Engineer: The target is a single-strand DNA-binding protein from Pseudobutyrivibrio, possibly just one domain of it: MLNEFRFLGRLAGDPVIAEKYTRFPLAVKQDKRGDVEVETDFFNMTCFGNTKKVVDEYLSEGKGKLVLVSGGVRNNTYEKDGEKKYEISFIVDRIDFCEKA

The starting design is an 84-residue minibinder: SSARMELYAFQLDIVRVGERNPELKEVLDRVFDLIEEAEENGEPLQPVLEAARQMEVESPEAREEFQRIVEKFREVIARMEAMA

Predicted complex (target, then binder):
Amino acid sequence: MLNEFRFLGRLAGDPVIAEKYTRFPLAVKQDKRGDVEVETDFFNMTCFGNTKKVVDEYLSEGKGKLVLVSGGVRNNTYEKDGEKKYEISFIVDRIDFCEKA
Amino acid sequence: SSARMELYAFQLDIVRVGERNPELKEVLDRVFDLIEEAEENGEPLQPVLEAARQMEVESPEAREEFQRIVEKFREVIARMEAMA
Repeated sequence: MLNEFRFLGRLAGDPVIAEKYTRFPLAVKQDKRGDVEVETDFFNMTCFGNTKKVVDEYLSEGKGKLVLVSGGVRNNTYEKDGEKKYEISFIVDRIDFCEKA
Repeated sequence: SSARMELYAFQLDIVRVGERNPELKEVLDRVFDLIEEAEENGEPLQPVLEAARQMEVESPEAREEFQRIVEKFREVIARMEAMA
């Protein structure tokens, strides 16, 4: 089954580096339509393994950097106060740097 | 790929379980690390599954939860092999 996302965006903040994963907020601008103001969506990216190593090494102070991020989207289901809750995770498979030094 | 994404989803799941269940954190971290080592070395995951089956958990309740997680891991491996 197809499950992919691909976002072109800028890091909205420096990554938060944890032991097993790294997360970073990605700001994705919507396409401009006529005179409508551009809106920005923010998505939290989750990285493991090799993608974590890349982010930790090259994007640790990466706020503002332009990247192309792709991967898959997963639900995490858990219980809180007797109710099932859902958390949407964007799990990174590939990061391409879009700017040169 | 879809196979790698199945594995990442499992890894995220066990990290989250360990964050919420201190009795399982140590064994789940070991499973996580073995998965990453196998992936880094291009090695199969079946030995990791067997190692997980041998791990000890003190609490009967936590042991049951861990056993369910290990069975889920087996199912993930089976799905990944079906994609090959």

Where do they meet?

Analyst: Binder helix 1 lies across the target's strands, near target I91, R74, E87 and D93. Helix 2 runs past loops carrying target K20, F48 and G49 and reaches K53 in a target helix. Structures and outcomes alike are computed, not measured, with each binding change reflecting how a structure prediction model rates the variant's interface.

Engineer: The first trial is M5->L + D13->A, both in binder helix 1. What happens?

Analyst: It underperforms the starting design in silico. Binder M5 rests against target G71, G72 and I91, while D13 only grazes target N76. The variant has no reliable placement, so its new contacts are unknown. Branched leucine may fit the glycine surface poorly, but neither mutation is tested alone.

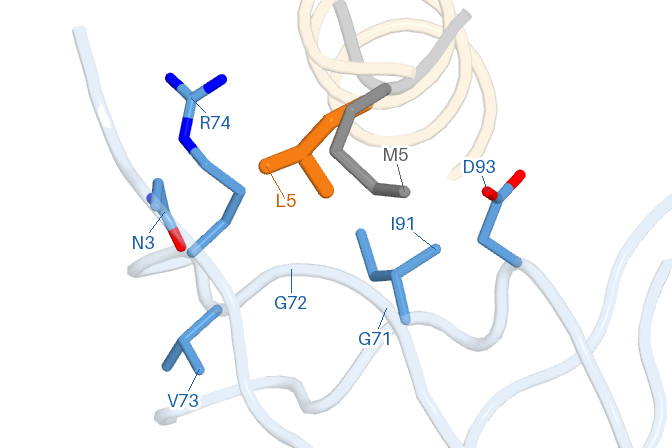
M5->L near target G71, G72 and I91, with the old side chain gray, the new one orange and target residues blue. The close-ups each come from a single predicted structure, whose polar contacts are dashed; a bond that most other predictions lack is treated as absent in the text.

Engineer: What about E64->R, in helix 4?

Analyst: It ties with the start in silico. Neither side chain keeps up any contact with the target, which probably explains why reversing the charge goes unnoticed.

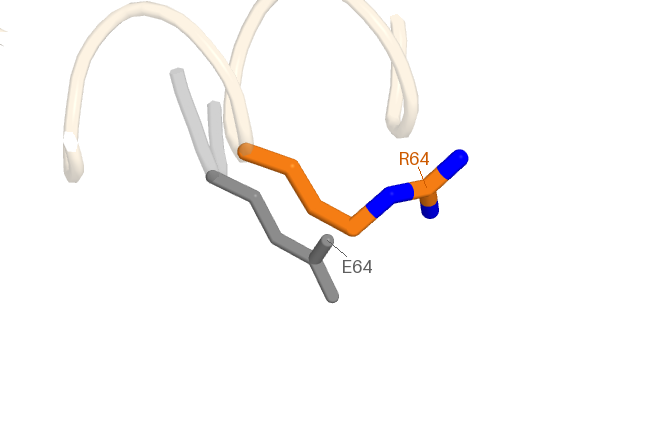
E64->R, with no target residue close enough to draw.

Engineer: And D13->N?

Analyst: There is no real change in silico. The aspartate's faint touch on target N76 disappears with the neutral amide, so neither that contact nor the charge seems to count for much.

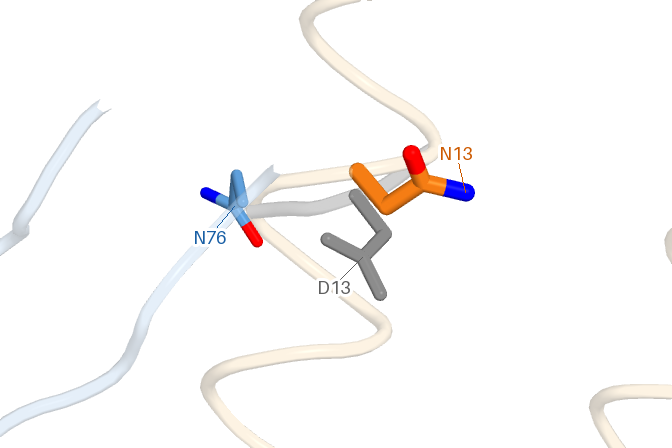
D13->N beside target N76.

Engineer: How does Y8->F do, in helix 1?

Analyst: It matches the start in silico. Phenylalanine sits against target F48 and I91 just as tyrosine does. In this design, the ring appears to do the work on that hydrophobic patch, and the hydroxyl adds little.

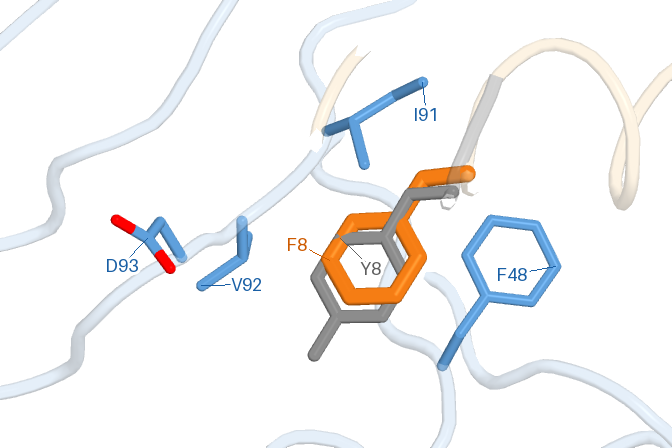
Y8->F with target F48 and I91.

Engineer: One helical turn along, what does L12->P do?

Analyst: That variant underperforms in silico. Binder L12 lies against target F48, N76 and I91, and with proline the complex cannot be modelled with confidence. Proline lacks the backbone NH that a helix needs, so it plausibly distorts helix 1 in the middle of the interface.

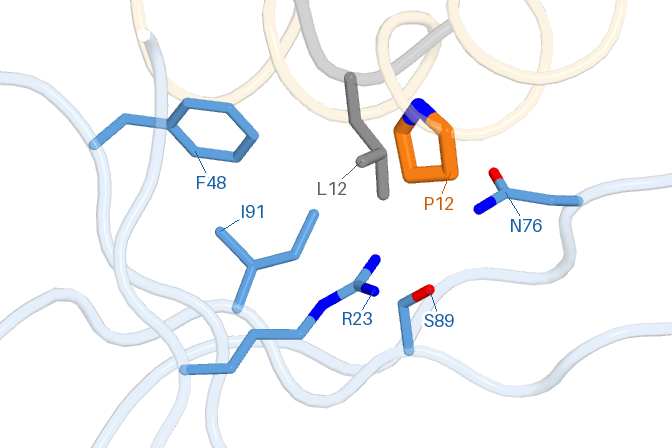
L12->P laid onto the earlier design's pose, with target F48, N76 and I91.

Engineer: Next is E19->Q, farther along that helix.

Analyst: In silico it underperforms the start. Binder E19 hydrogen bonds to target Y21, whereas the glutamine variant's position on the target is uncertain. A carboxylate generally accepts a hydrogen bond more strongly than an amide, which may matter here, as may the lost negative charge.

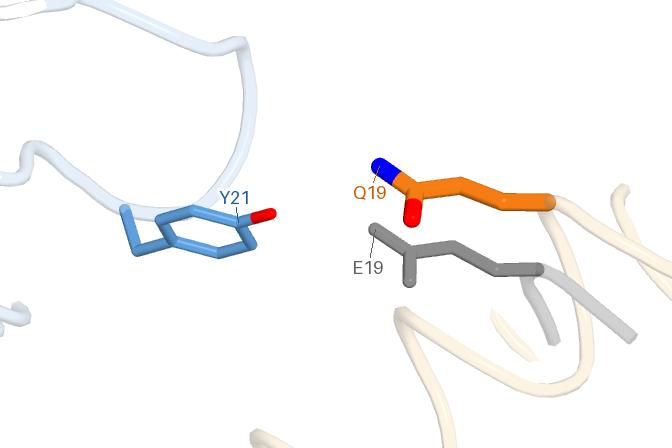
E19->Q beside target Y21.

Engineer: Over in helix 2, what about E36->N?

Analyst: It also underperforms in silico. Binder E36 hydrogen bonds to the backbone of target G49, and the variant finds no dependable pose. Asparagine is shorter and uncharged, so reach or charge could be responsible.

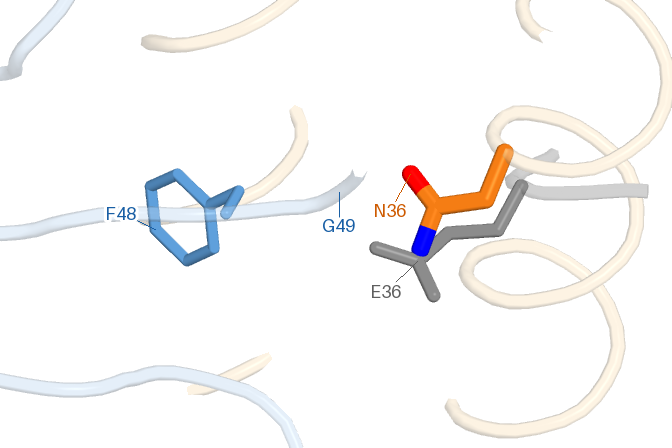
E36->N near target F48 and G49.

Engineer: What comes of R16->F, in helix 1?

Analyst: It comes out level with the start in silico. Binder R16 forms a salt bridge with target E87 but sits close to the like charge of target R23. Phenylalanine gives up both and leans on target Y21, R23 and N76. The gains and losses seem to cancel, and the starting design remains the current lead.

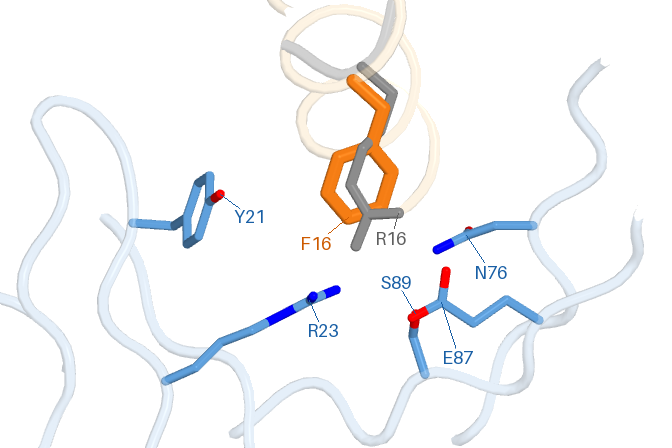
R16->F among target Y21, R23, N76 and E87.

Engineer: And K25->E, in helix 2?

Analyst: It outperforms the start in silico by a wide margin and becomes the current lead. Neither side chain has a lasting target contact, but the interface shifts elsewhere. Binder R4 gains a hydrogen bond to the backbone of target D93, and Y8 gains one to the backbone of target F48. A like-charge pairing between the binder's own D29 and E19 disappears, as do the M5 contact with target G72 and the E36 bond to target G49. A more negative binder may suit the site's lysines and arginines, though the contacts don't directly explain so large a gain.

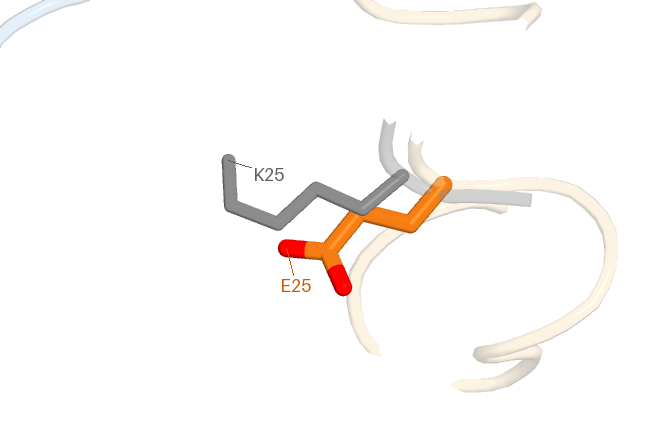
K25->E, with no target residue near enough to appear.

Engineer: With E25 carried forward, how does D13->E + F32->A fare?

Analyst: The pair underperforms the current lead in silico. Binder F32, in helix 2, touches target K20 and F48, and alanine keeps only K20. Position 13 loses a marginal contact with target R74, while binder E40 comes to rest against target K53. Since D13->N makes no difference, I suspect the lost aromatic packing, but the trial doesn't isolate it.

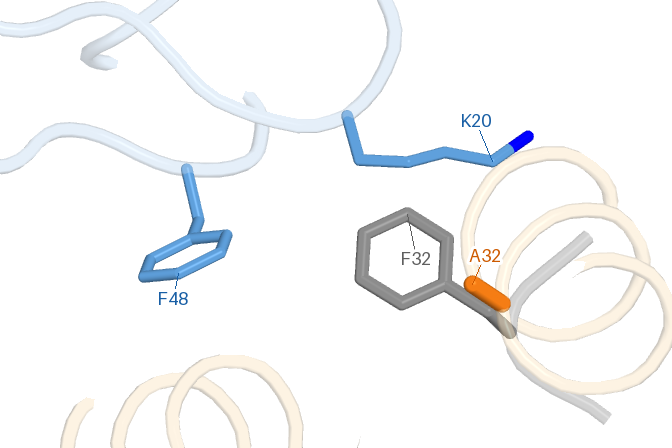
F32->A with target K20 and F48.

Engineer: What about R4->Q, near the start of helix 1?

Analyst: In silico, the current lead outperforms this variant. Binder R4 holds target D93 through both a salt bridge and a hydrogen bond to its backbone. Glutamine makes neither, and neighboring M5 slides from target G71 to G72. Arginine's length and charge probably secure this end of the helix.

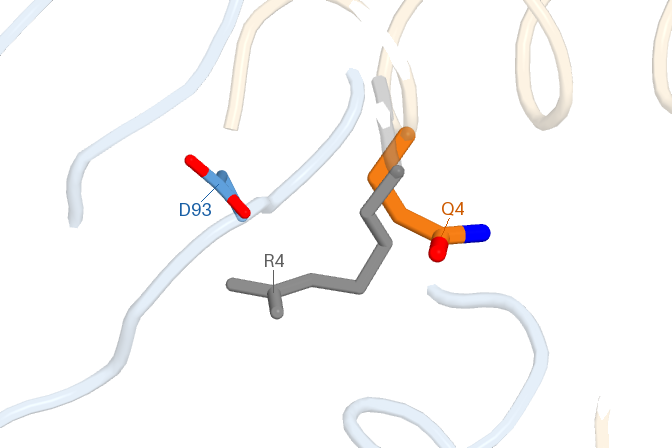
R4->Q beside target D93.

Engineer: Now E36->L.

Analyst: It underperforms heavily in silico. In the current lead, binder E36 only brushes target G49, yet the leucine variant cannot be placed reliably. So light a contact doesn't explain the drop. Both asparagine and leucine remove a negative charge, which suggests that the charge matters.

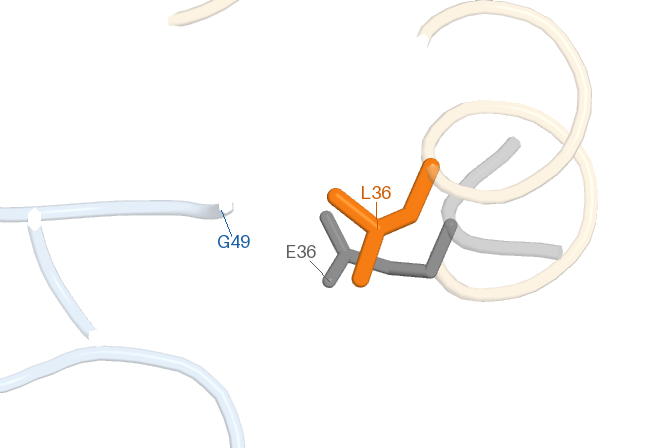
E36->L next to target G49.

Engineer: What happens with R4->G + R16->S?

Analyst: Together they underperform by a large margin in silico, leaving no trustworthy pose. Binder R4 is the link to target D93. R16 now pairs with target E87, hydrogen bonds to S89 and lies against N76. Glycine and serine are probably too small to replace those contacts, and glycine also tends to loosen helices. The share each mutation bears is unknown.

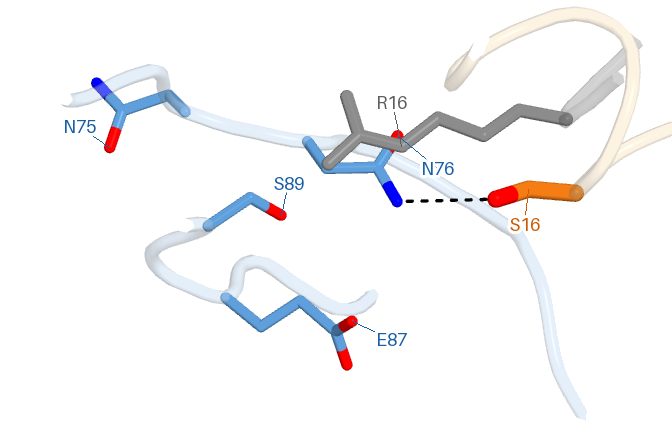
R16->S with target N76, E87 and S89.

Engineer: And Q11->S + R20->Q, both in helix 1?

Analyst: This variant badly underperforms the current lead in silico. Binder Q11 rests on target F48, and binder R20 on target Y78. The new arrangement is too uncertain to read. Both mutations shorten a side chain lying against an aromatic ring, so lost packing at either place could account for it.

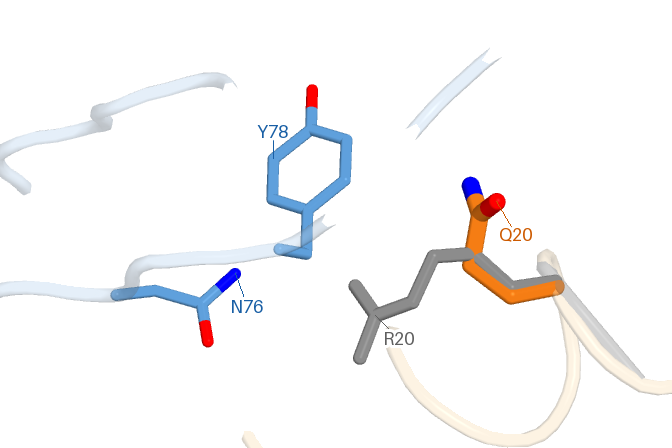
R20->Q laid onto the earlier design's pose, with target N76 and Y78.

Engineer: What does L12->E do?

Analyst: It outperforms the current lead in silico and takes its place. Like leucine, the glutamate touches target F48 and I91, but it adds a salt bridge with target R23, plus packing and a hydrogen bond with S89. Elsewhere, binder M5 picks up target V92, and Y8 bonds to the backbone of target N50. Position 12 seems to straddle a boundary, with hydrophobic partners for the side chain's stem and polar ones for its tip.

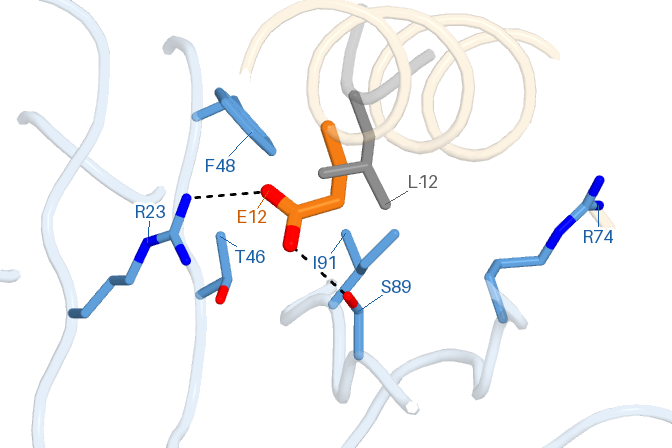
L12->E among target R23, F48, S89 and I91.

Engineer: Keeping E12, what about Y8->E + E19->K?

Analyst: The result is severe underperformance in silico, with no settled binding mode. Binder Y8 lies against target F48, G49 and I91 and hydrogen bonds to the backbones of F48 and N50. E19 only skims target Y21 and R23. Trading the ring for a charge on a hydrophobic patch could be costly, and so could bringing lysine near R23, but the two can't be separated here.

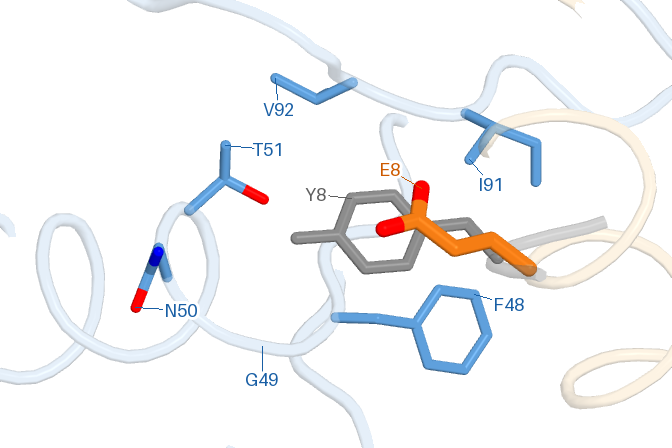
Y8->E with target F48, G49, N50 and I91.

Engineer: How does M5->T + Q11->M compare?

Analyst: It outperforms in silico, so both mutations enter the current lead. Binder M5 spreads over target G71, I91, V92 and D93, while the smaller threonine sits on G72 and hydrogen bonds to D93. M11 keeps glutamine's contact with target F48, using a more hydrophobic side chain. Binder Y8 also reaches target T51, and E12 swaps its packing against S89 for a hydrogen bond to target N76. Binder R4 and R20 lose their salt bridges to target D93 and E87, respectively, though R4 now lies against D93. Either mutation, or both, could supply the gain.

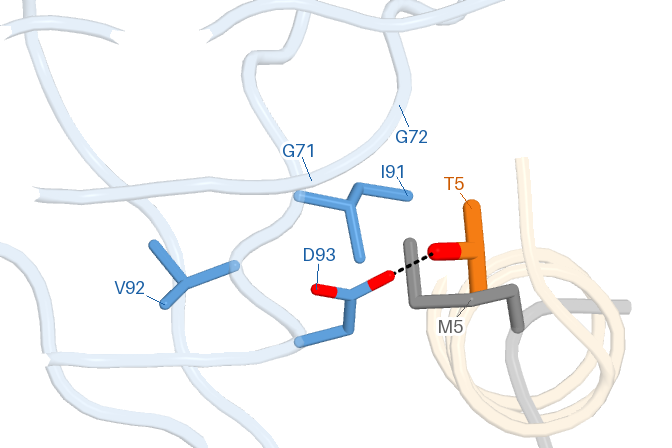
M5->T with target G71, G72, I91, V92 and D93.

Engineer: And E36->A + E39->I, on the helix 2 side?

Analyst: That combination underperforms sharply in silico. Binder E36 is in slight contact with target G49 and K53, while E39 nestles against target N50, with hydrogen bonds involving the backbone of each. The variant has no dependable placement. It removes two negative charges near K53 and a polar side chain at N50. That fits the other results at position 36, but leaves the cost of E39->I unknown.

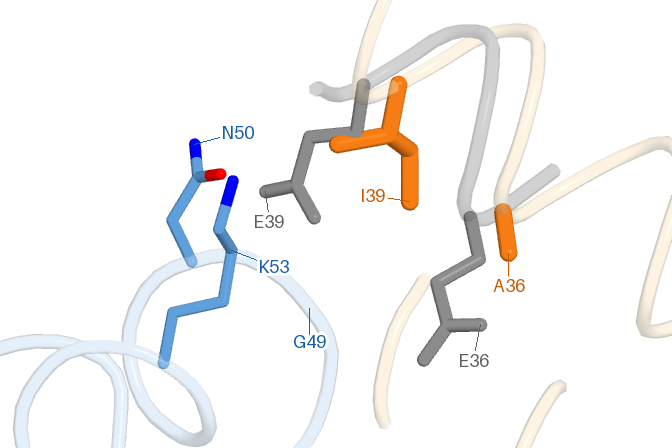
E36->A + E39->I near target G49, N50 and K53.

Engineer: Which design is best overall?

Analyst: The one carrying M5->T + Q11->M + L12->E + K25->E. It far outperforms the start in silico, and its interface is predicted with confidence. Its sequence is: SSARTELYAFMEDIVRVGERNPELEEVLDRVFDLIEEAEENGEPLQPVLEAARQMEVESPEAREEFQRIVEKFREVIARMEAMA

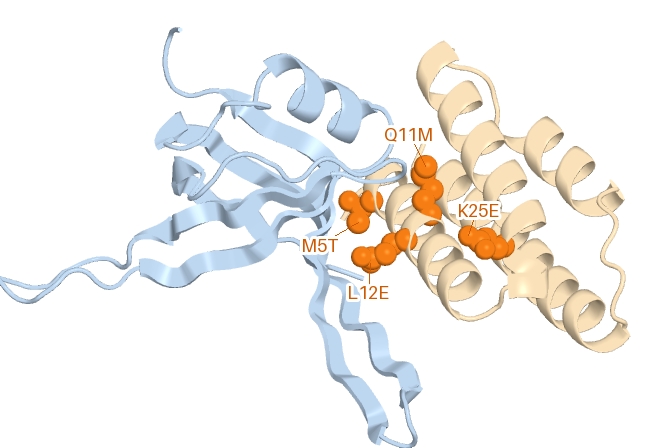
The final complex, with the target pale blue, the binder pale orange and side chains that differ from the start as orange spheres.

Engineer: So what does this target want from a binder?

Analyst: The predictions favor covering target F48 and I91 with an aromatic ring at binder position 8, flanked on F48 by M11 and F32. At position 12 they favor glutamate, which keeps that packing while reaching target R23, N76 and S89. Target D93 is best met by arginine at 4, with threonine at 5 as a further partner, although T5 and M11 are supported only as a pair. Position 16 accepts either arginine, facing target E87, or phenylalanine.

They also favor glutamates at 19, 25 and 36, even with little direct contact, and E39 supplies a polar partner for target N50. Positions 13 and 64 tolerate the single mutations tried. The things to avoid are proline within helix 1, removing the acids at 19 or 36, replacing R4 and, on the evidence of paired mutations only, shrinking or charging the side chains that cover target F48.